# Mutating a minibinder against a putative pinE recombinase

The target is a putative pinE invertase/site-specific DNA recombinase from Enterobacteriaceae.

Target sequence: MLIGYVRVSTNDQNTDLQRNALNCAGCELIFEDKISGTKSERPGLKKLLRTLSAGDTLVVWKLDRLGRSMRHLVILVEELRERGVNFRSLTDAIDISTSMGRFFFYVMGALAEIEFQD

Starting minibinder: SFVPSLRTLLEFMRGVIDRMKARNEARAAAAGGASEEERREMRRRRRMRLMLERIHDGLLPIHEALAAQ

Co-folded model of the target and the binder:
């Protein structure tokens, strides 16, 4: 099953744009978080992660909607892979179910590690 | 798909390079009276950033050529 995740701030993106893209990609469920005030808690993402089963695909509109740090995204995606869950980012054209998608994703992870150590 | 994924990589790499440049400029502005160890570290960071710029600049024409097909 394709399961979507959207994240918006009060001063940012049109939620309808993200939802429409996820629906067009074939997502059957969509979880949402809103960023407000002084905290970046993600109850929608937590609920989504508890809902995932092996064979599911987590779909996001863009990588930065899922995480602010590529280092943390690599950790999350590795945990999903151990559970048999795939990951796609639509506008970034990243699909972990393919060897090419994994290649670009891990190269970006290596670049993020280089930047962190700088 | 290779071409859109390469575009994503190049955009991400540009962001990394630009942030490293900004941090290095801030460090240089704050480094009055820098020790030899501090100067060596600044040279190492600049060399790493320039290496990443060369890789980015080498990949960009490849992306442009493939995108034109």
């Amino acid at each position: 099953m394709l399961i979507g995740y959207v994240r918006v701030s009060t001063n940012d993106q049109n939620t309808d744009l993200q939802r429409n893209a996820l629906n067009c990609a074939g997502c059957e469920l969509i979880f949402e978080d809103k960023i407000s005030g002084t905290k970046s808690e993600r109850p929608g993402l937590k609920k989504l992660l508890r809902t995932l089963s092996a064979g599911d695909t987590l779909v996001v509109w863009k990588l930065d909607r899922l995480g602010r740090s590529m280092r943390h995204l690599v950790i999350l995606v590795e945990e999903l892979r151990e559970r048999g869950v795939n990951f796609r980012s639509l506008t970034d054209a990243i699909d972990i179910s393919t060897s090419m998608g994994r290649f670009f994703f891990y190269v970006m992870g290596a670049l993020a590690e280089i930047e962190f150590q700088d | 798909s290779f071409v859109p994924s390469l575009r994503t990589l190049l955009e991400f790499m540009r962001g990394v390079i630009d942030r490293m440049k900004a941090r290095n400029e801030a460090r240089a502005a704050a480094a009055g009276g820098a020790s030899e160890e501090e100067r060596r570290e600044m040279r190492r960071r600049r060399r790493m950033r320039l290496m990443l710029e060369r890789i980015h600049d080498g990949l960009l024409p490849i992306h442009e050529a493939l995108a034109a097909q």

All structures and binding outcomes here are computational predictions, not measurements.

## 1. R19E/R27P

Relative to the starting design, the first baseline, R19E/R27P probably binds far worse. In the baseline, binder Arg19 forms a salt bridge with target Glu115, and binder Arg27 engages target Asp118 through a salt bridge and a backbone hydrogen bond. The variant has no reliable pose. Glutamate would face a like charge, while proline removes a positive charge and may distort the first helix.

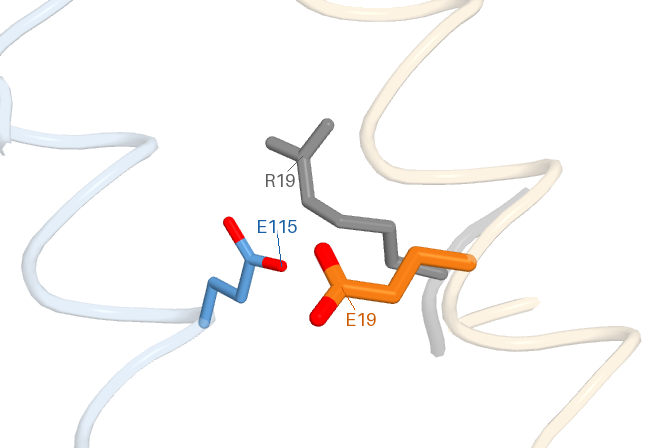
R19E near target Glu115, overlaid on the earlier pose, with the old side chain gray, the new one orange and target residues blue. Throughout, dashed lines are the polar contacts of just the one model drawn; some don't hold up in repeat predictions, and the text doesn't count them.

## 2. M20Q/M48F

For M20Q/M48F, we expect weaker binding than the baseline's. Binder Met20 rests against target Asp118, and Gln20 hydrogen-bonds to it instead. On the binder's second helix, Phe48 touches target Ile114 as Met48 does, but binder Met13 loses contact with target Leu111. The new hydrogen bond may not repay the lost nonpolar packing.

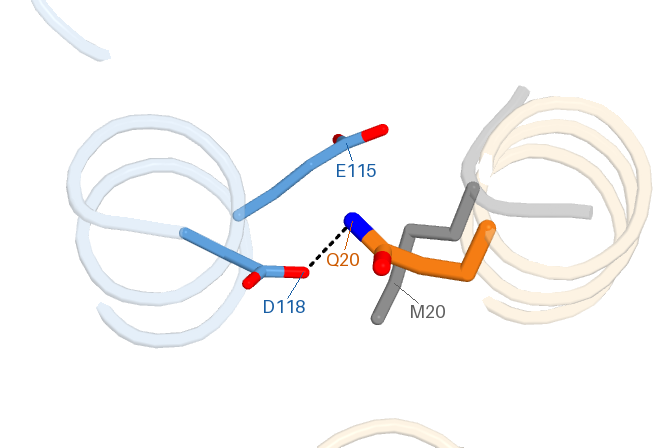
M20Q beside target Glu115 and Asp118.

## 3. P4N/S5I/R19K/R27K

P4N/S5I/R19K/R27K is expected to weaken binding sharply. In the baseline, binder Pro4 grazes target Asp92 and Ala93, while Ser5 hydrogen-bonds to the backbone of target Ala93 and touches target Phe104. The variant cannot be placed with confidence. Its lysines retain the charges that face target Glu115 and Asp118, so either arginine's reach and geometry matter or the N-terminal mutations are disruptive.

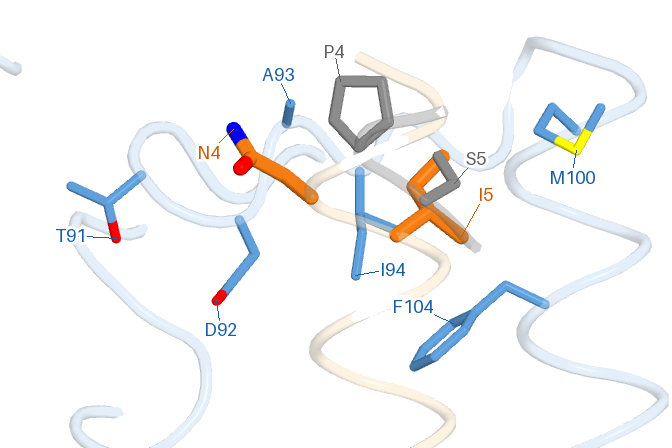
S5I and P4N near target Asp92, Ala93 and Phe104.

## 4. F2Y/F12L

In the F2Y/F12L variant, predicted recognition of the target is about unchanged, and the baseline stays. Tyr2, in the binder's N-terminal loop, keeps the contact with target Met100 but loses Phe104. Leu12 keeps target Met70 and Met108 but loses Leu111.

Binder Ser5 and Leu6 also lose target Phe104, while contacts shift around target Asp92. Binder Pro4 now packs against it, Ser5 gains a backbone hydrogen bond, and Thr8 bonds to its side chain instead of its backbone. These gains may offset the lost packing.

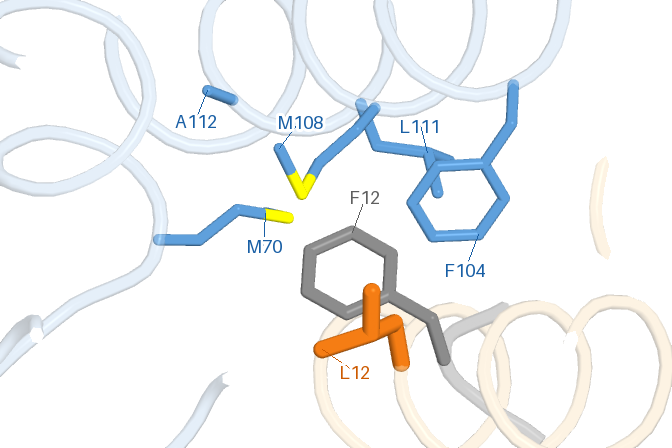
F12L among target Met70, Met108 and Leu111.

## 5. L6R/R45I

The predicted verdict on L6R/R45I is a large loss. In the baseline, binder Leu6 lies against target Phe104, and Arg45, on the second helix, lies against target Asp118. No dependable pose emerges for the variant. The mutations put a charge beside an aromatic ring and remove one beside an acid, and either could be responsible.

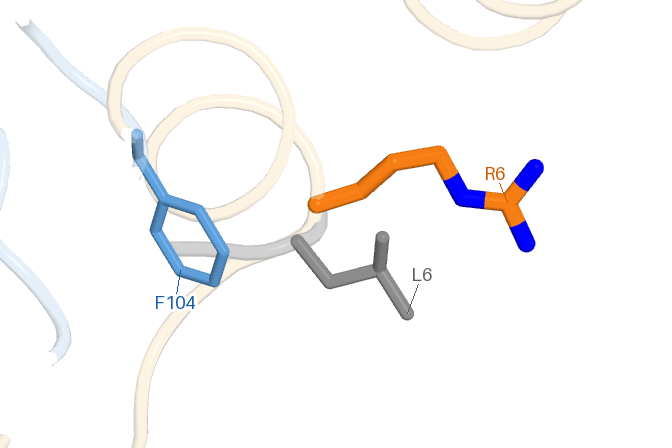
L6R beside target Phe104.

## 6. L6E/R19F

Set against the baseline, L6E/R19F is predicted to bind much more weakly. Glutamate replaces the leucine that covers target Phe104, and phenylalanine cannot reproduce binder Arg19's salt bridge with target Glu115. The pose is uncertain, but both side chains seem poorly matched to the surfaces they would face.

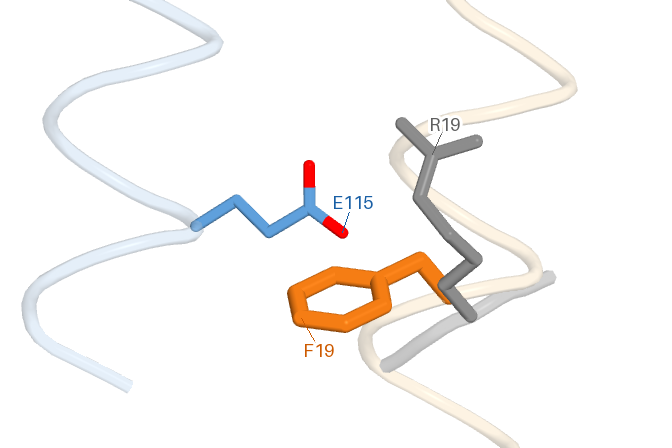
R19F near target Glu115, overlaid on the earlier pose.

## 7. P4I/L9W

Relative to the baseline, P4I/L9W probably binds far worse. Binder Pro4 only brushes the target, whereas Leu9 fits against Phe104 and Val107 on a target helix. The variant has no trustworthy pose. Tryptophan is hydrophobic but may be too bulky for this site, although an effect of Ile4 cannot be excluded.

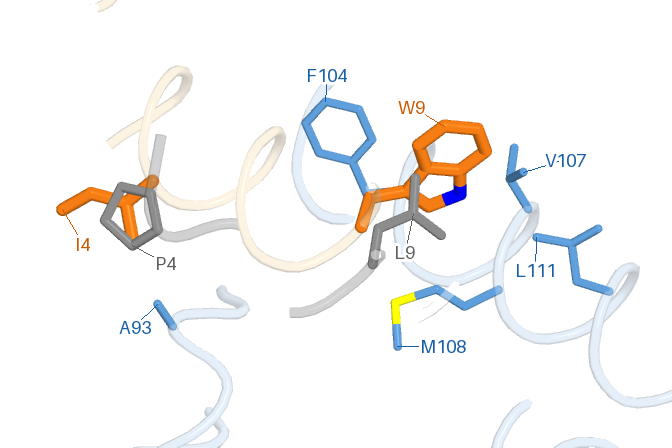
L9W and P4I near target Ala93, Phe104 and Val107.

## 8. L6N/L9F/F12K/R19A

For L6N/L9F/F12K/R19A, we expect binding far below the baseline's. Binder Leu6, Leu9 and Phe12 together cover target Met70, Phe104, Val107, Met108 and Leu111. The variant makes two of these three positions polar, enlarges the other and removes the salt bridge to target Glu115. It has no reliable pose, and no one mutation can be singled out.

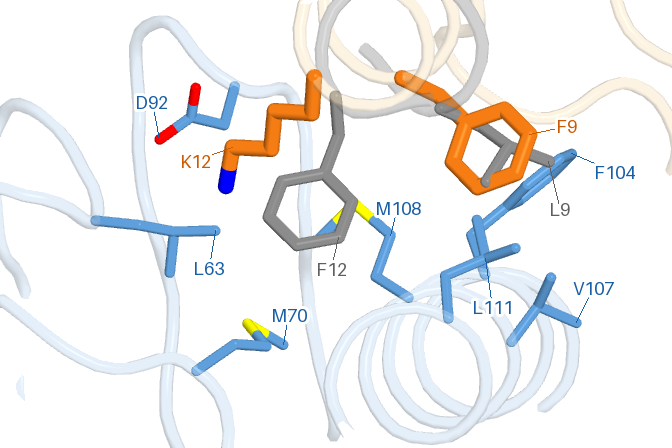
L9F and F12K near target Met70, Phe104, Val107, Met108 and Leu111, overlaid on the earlier pose.

## 9. F2L/F12A

F2L/F12A is expected to weaken binding. In the baseline, binder Phe2 contacts target Met100 and Phe104, and Phe12 spans target Met70, Met108 and Leu111. The variant's placement is uncertain. Since variant 4 tolerates leucine at position 12, an aromatic ring seems dispensable there, but alanine may leave too much space unfilled. Leu2 could also contribute.

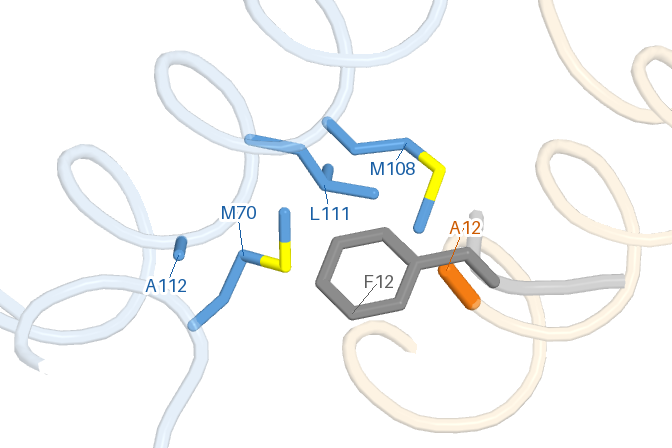
F12A among target Met70, Met108 and Leu111.

## 10. T8V/L52D

In the T8V/L52D variant, predicted recognition is much poorer, with no dependable pose. Binder Thr8 hydrogen-bonds to the backbone of target Asp92 and packs against that residue and target Met108. Valine has a similar shape but lacks the hydroxyl. Binder Leu52 lightly touches target Leu111 and Ile114, a nonpolar setting where aspartate would probably be costly.

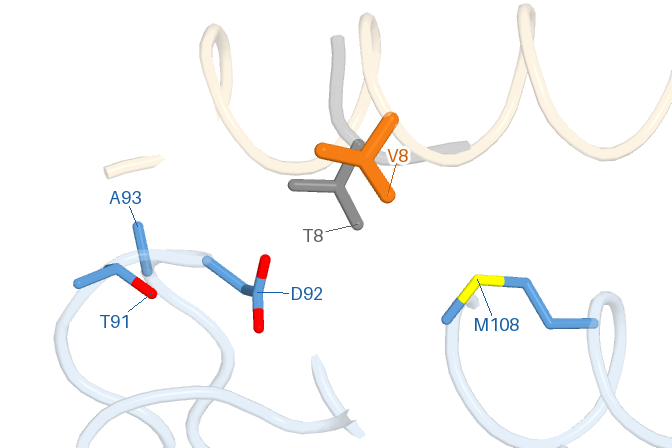
T8V near target Asp92 and Met108.

## 11. N24Q/H63Y

The predicted verdict on N24Q/H63Y is a gain, and this variant becomes the baseline. Binder Asn24 hardly reaches target Asp118, whereas glutamine, one methylene longer, hydrogen-bonds to it. Binder Met20 also gains contact with target Glu115. Neither histidine nor tyrosine at binder position 63 touches the target consistently, so Gln24 is the likelier cause, although it is not tested alone.

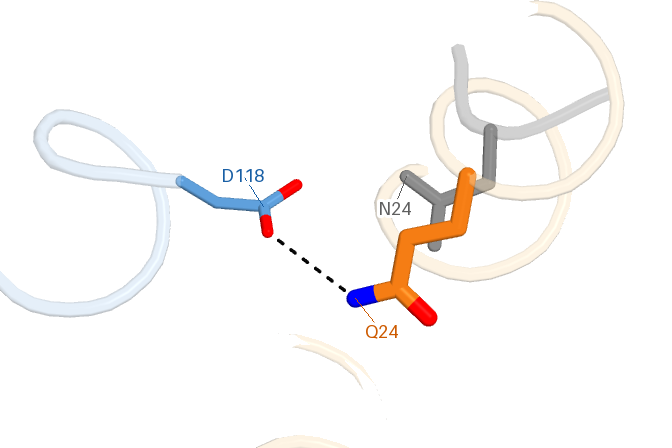
N24Q beside target Asp118.

## 12. P4A/S5P/I17L/M20L

Set against the new baseline, P4A/S5P/I17L/M20L is predicted to bind more strongly, and all four mutations are carried forward. Binder Pro5 gives up serine's hydrogen bond to target Ala93 and packs against both Ala93 and Phe104. Proline is often well accommodated at the start of a helix. Binder Ala4 remains peripheral, and position 17 still has no stable target contact.

Binder Leu20 preserves methionine's contacts with target Glu115 and Asp118, and the unmutated Arg23 gains hydrogen bonds to the backbones of both. These bonds may explain the improvement, but the credit cannot be divided among the mutations.

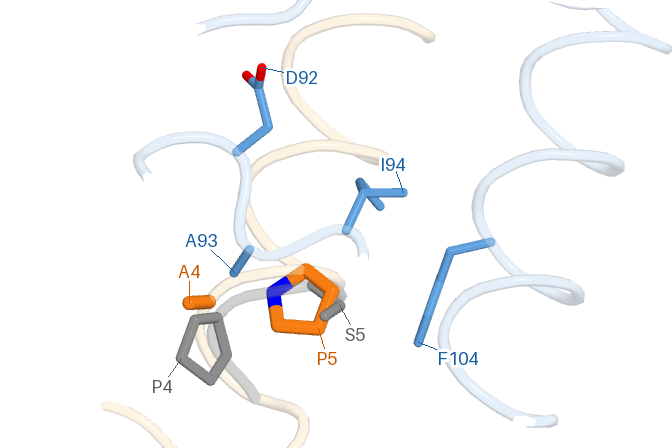
S5P and P4A near target Asp92, Ala93 and Phe104.

## 13. L9A/F12H

Relative to the baseline, L9A/F12H probably binds far worse, and its pose is unresolved. Alanine shortens the side chain facing target Phe104 and Val107, while histidine brings a polar ring to target Met70, Met108 and Leu111. Taken with variants 7 and 8, this suggests that binder position 9 suits a mid-sized side chain, although each test includes other mutations.

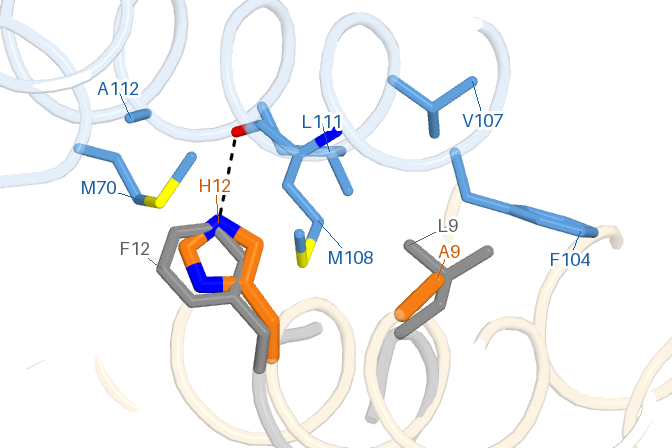
F12H and L9A near target Met70, Phe104, Val107, Met108 and Leu111.

## 14. Q24H/R45N

For Q24H/R45N, we expect much weaker binding than the baseline's. Binder His24 loses glutamine's hydrogen bond to target Asp118 and makes no lasting contact. Asn45 keeps arginine's packing against that aspartate and adds a hydrogen bond, but carries no charge. This exchange of bonds hardly explains so large a decline, so the loss of positive charge near the target's acidic end may also matter.

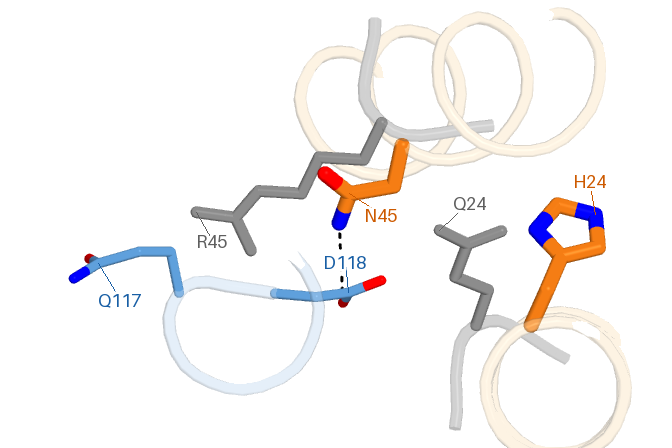
R45N and Q24H near target Gln117 and Asp118.

## 15. F2Y/P5K/L6F/F12L

F2Y/P5K/L6F/F12L is expected to weaken binding severely, and it yields no reliable pose. In the baseline, binder Phe2, Pro5 and Leu6 all touch target Phe104, while Phe12 covers the patch around target Met108. F2Y/F12L is roughly neutral in variant 4, so suspicion falls on the charged Lys5 and the bulkier Phe6. The surrounding sequence now differs, however, and the earlier tolerance may not transfer.

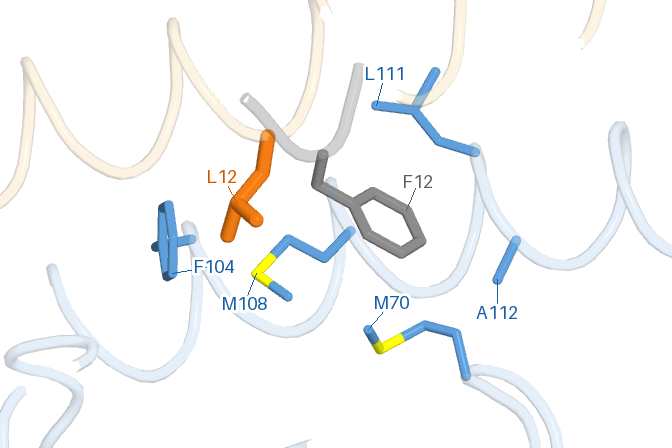
F12L among target Met70, Met108 and Leu111.

## 16. R54A/I55L

In the R54A/I55L variant, predicted recognition is better, and both mutations join the baseline. The two positions lie on the binder's second helix, and neither has a persistent target contact before or after mutation, so the contacts do not explain the gain. Alanine and leucine both favor helices and might stabilize the binder's own fold.

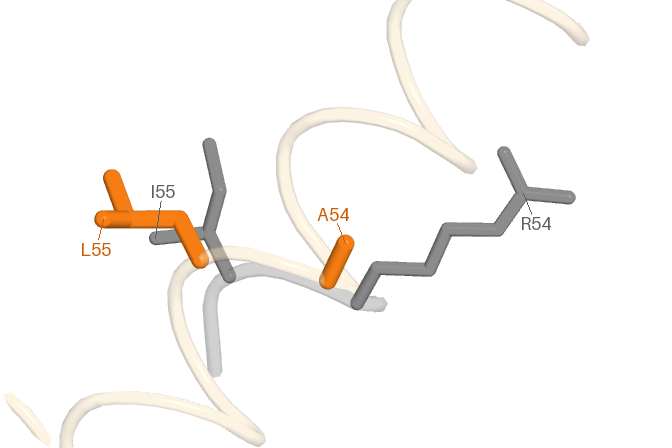
R54A and I55L, with no target residue close enough to be drawn.

## 17. A4R/V16I

The predicted verdict on A4R/V16I is a large loss. Whereas binder Ala4 only skims the target loop, Arg4 hydrogen-bonds to the backbone of target Thr91 and packs against target Ala93. Binder Ile16 retains valine's contact with target Glu115 and adds Leu111. The contacts do not account for the result, a reminder that adding them need not improve a design.

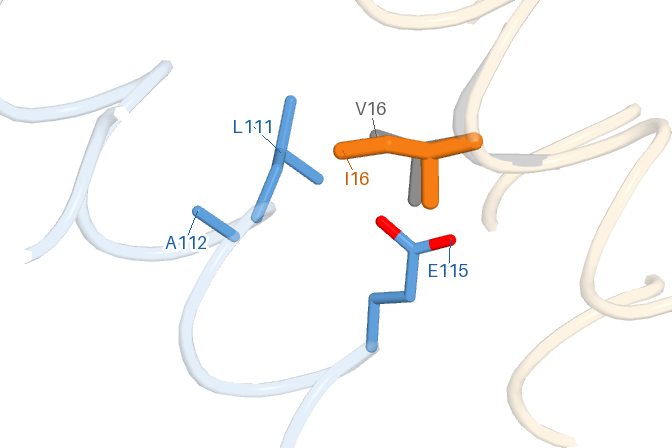
V16I near target Leu111 and Glu115.

## 18. L20K/R27Q

Set against the baseline, L20K/R27Q is predicted to bind much more weakly, and its position on the target is uncertain. Lysine replaces the leucine lying against target Glu115 and Asp118, and glutamine cannot keep binder Arg27's salt bridge with Asp118. A positive charge at position 20 thus fails to rescue the variant despite the acidic neighbors, perhaps because this position serves mainly to pack.

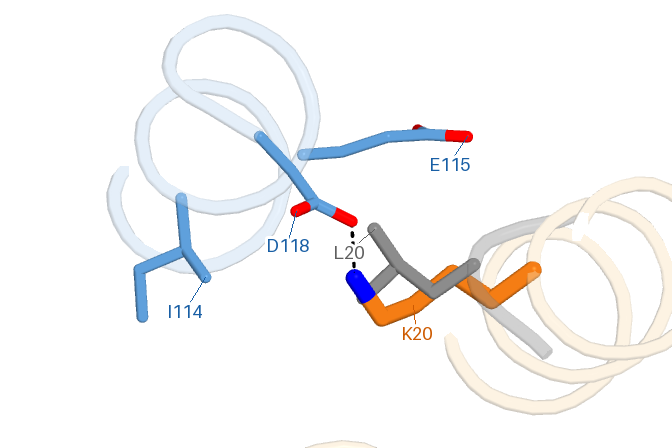
L20K near target Ile114, Glu115 and Asp118.

## The final design and what the target favors

The best design is variant 16, which differs from the start by P4A/S5P/I17L/M20L/N24Q/R54A/I55L/H63Y. It is predicted to bind far better than the starting design, with a confidently modelled interface.

Final sequence: SFVAPLRTLLEFMRGVLDRLKARQEARAAAAGGASEEERREMRRRRRMRLMLEALHDGLLPIYEALAAQ

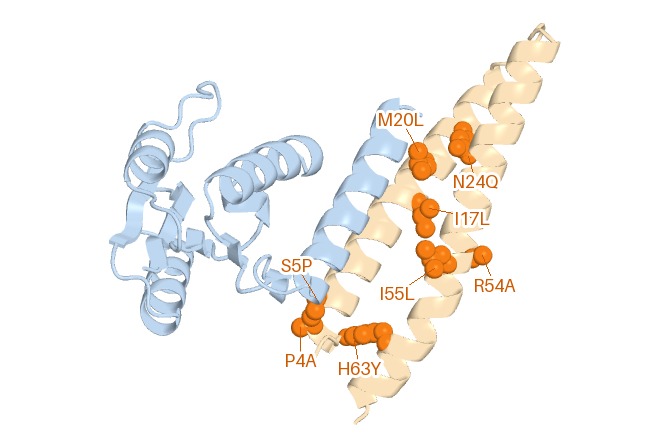
The final complex, with the target pale blue, the binder pale orange and side chains that differ from the start as orange spheres.

Because every variant carries several mutations, preferences at single positions remain inferences. The predictions favor a hydrophobic binder face along the target helix running from Phe104 to Leu111. Binder Phe2, Pro5 and Leu6 gather around target Phe104, and Leu9 bridges Phe104 and Val107. Binder Phe12 covers target Met70, Met108 and Leu111, with leucine a possible substitute. Met13 and Leu52 complete the binder's packing around target Leu111 and Ile114, while the hydroxyl of Thr8 ties it to the backbone of target Asp92.

At target Glu115 and Asp118, the predictions favor arginine at binder positions 19, 23 and 27 for salt bridges, with Arg45 alongside. They also favor a glutamine long enough to hydrogen-bond from position 24, and nonpolar packing from Val16 and Leu20.

The changes to avoid, on these predictions, are charged or polar side chains at binder positions 6, 12, 20 and 52, aromatic ones at 6 and 9, and alanine at 9 or 12. Every variant that replaces Arg19, Arg27 or Arg45 also fares much worse, including the one with lysine at 19 and 27.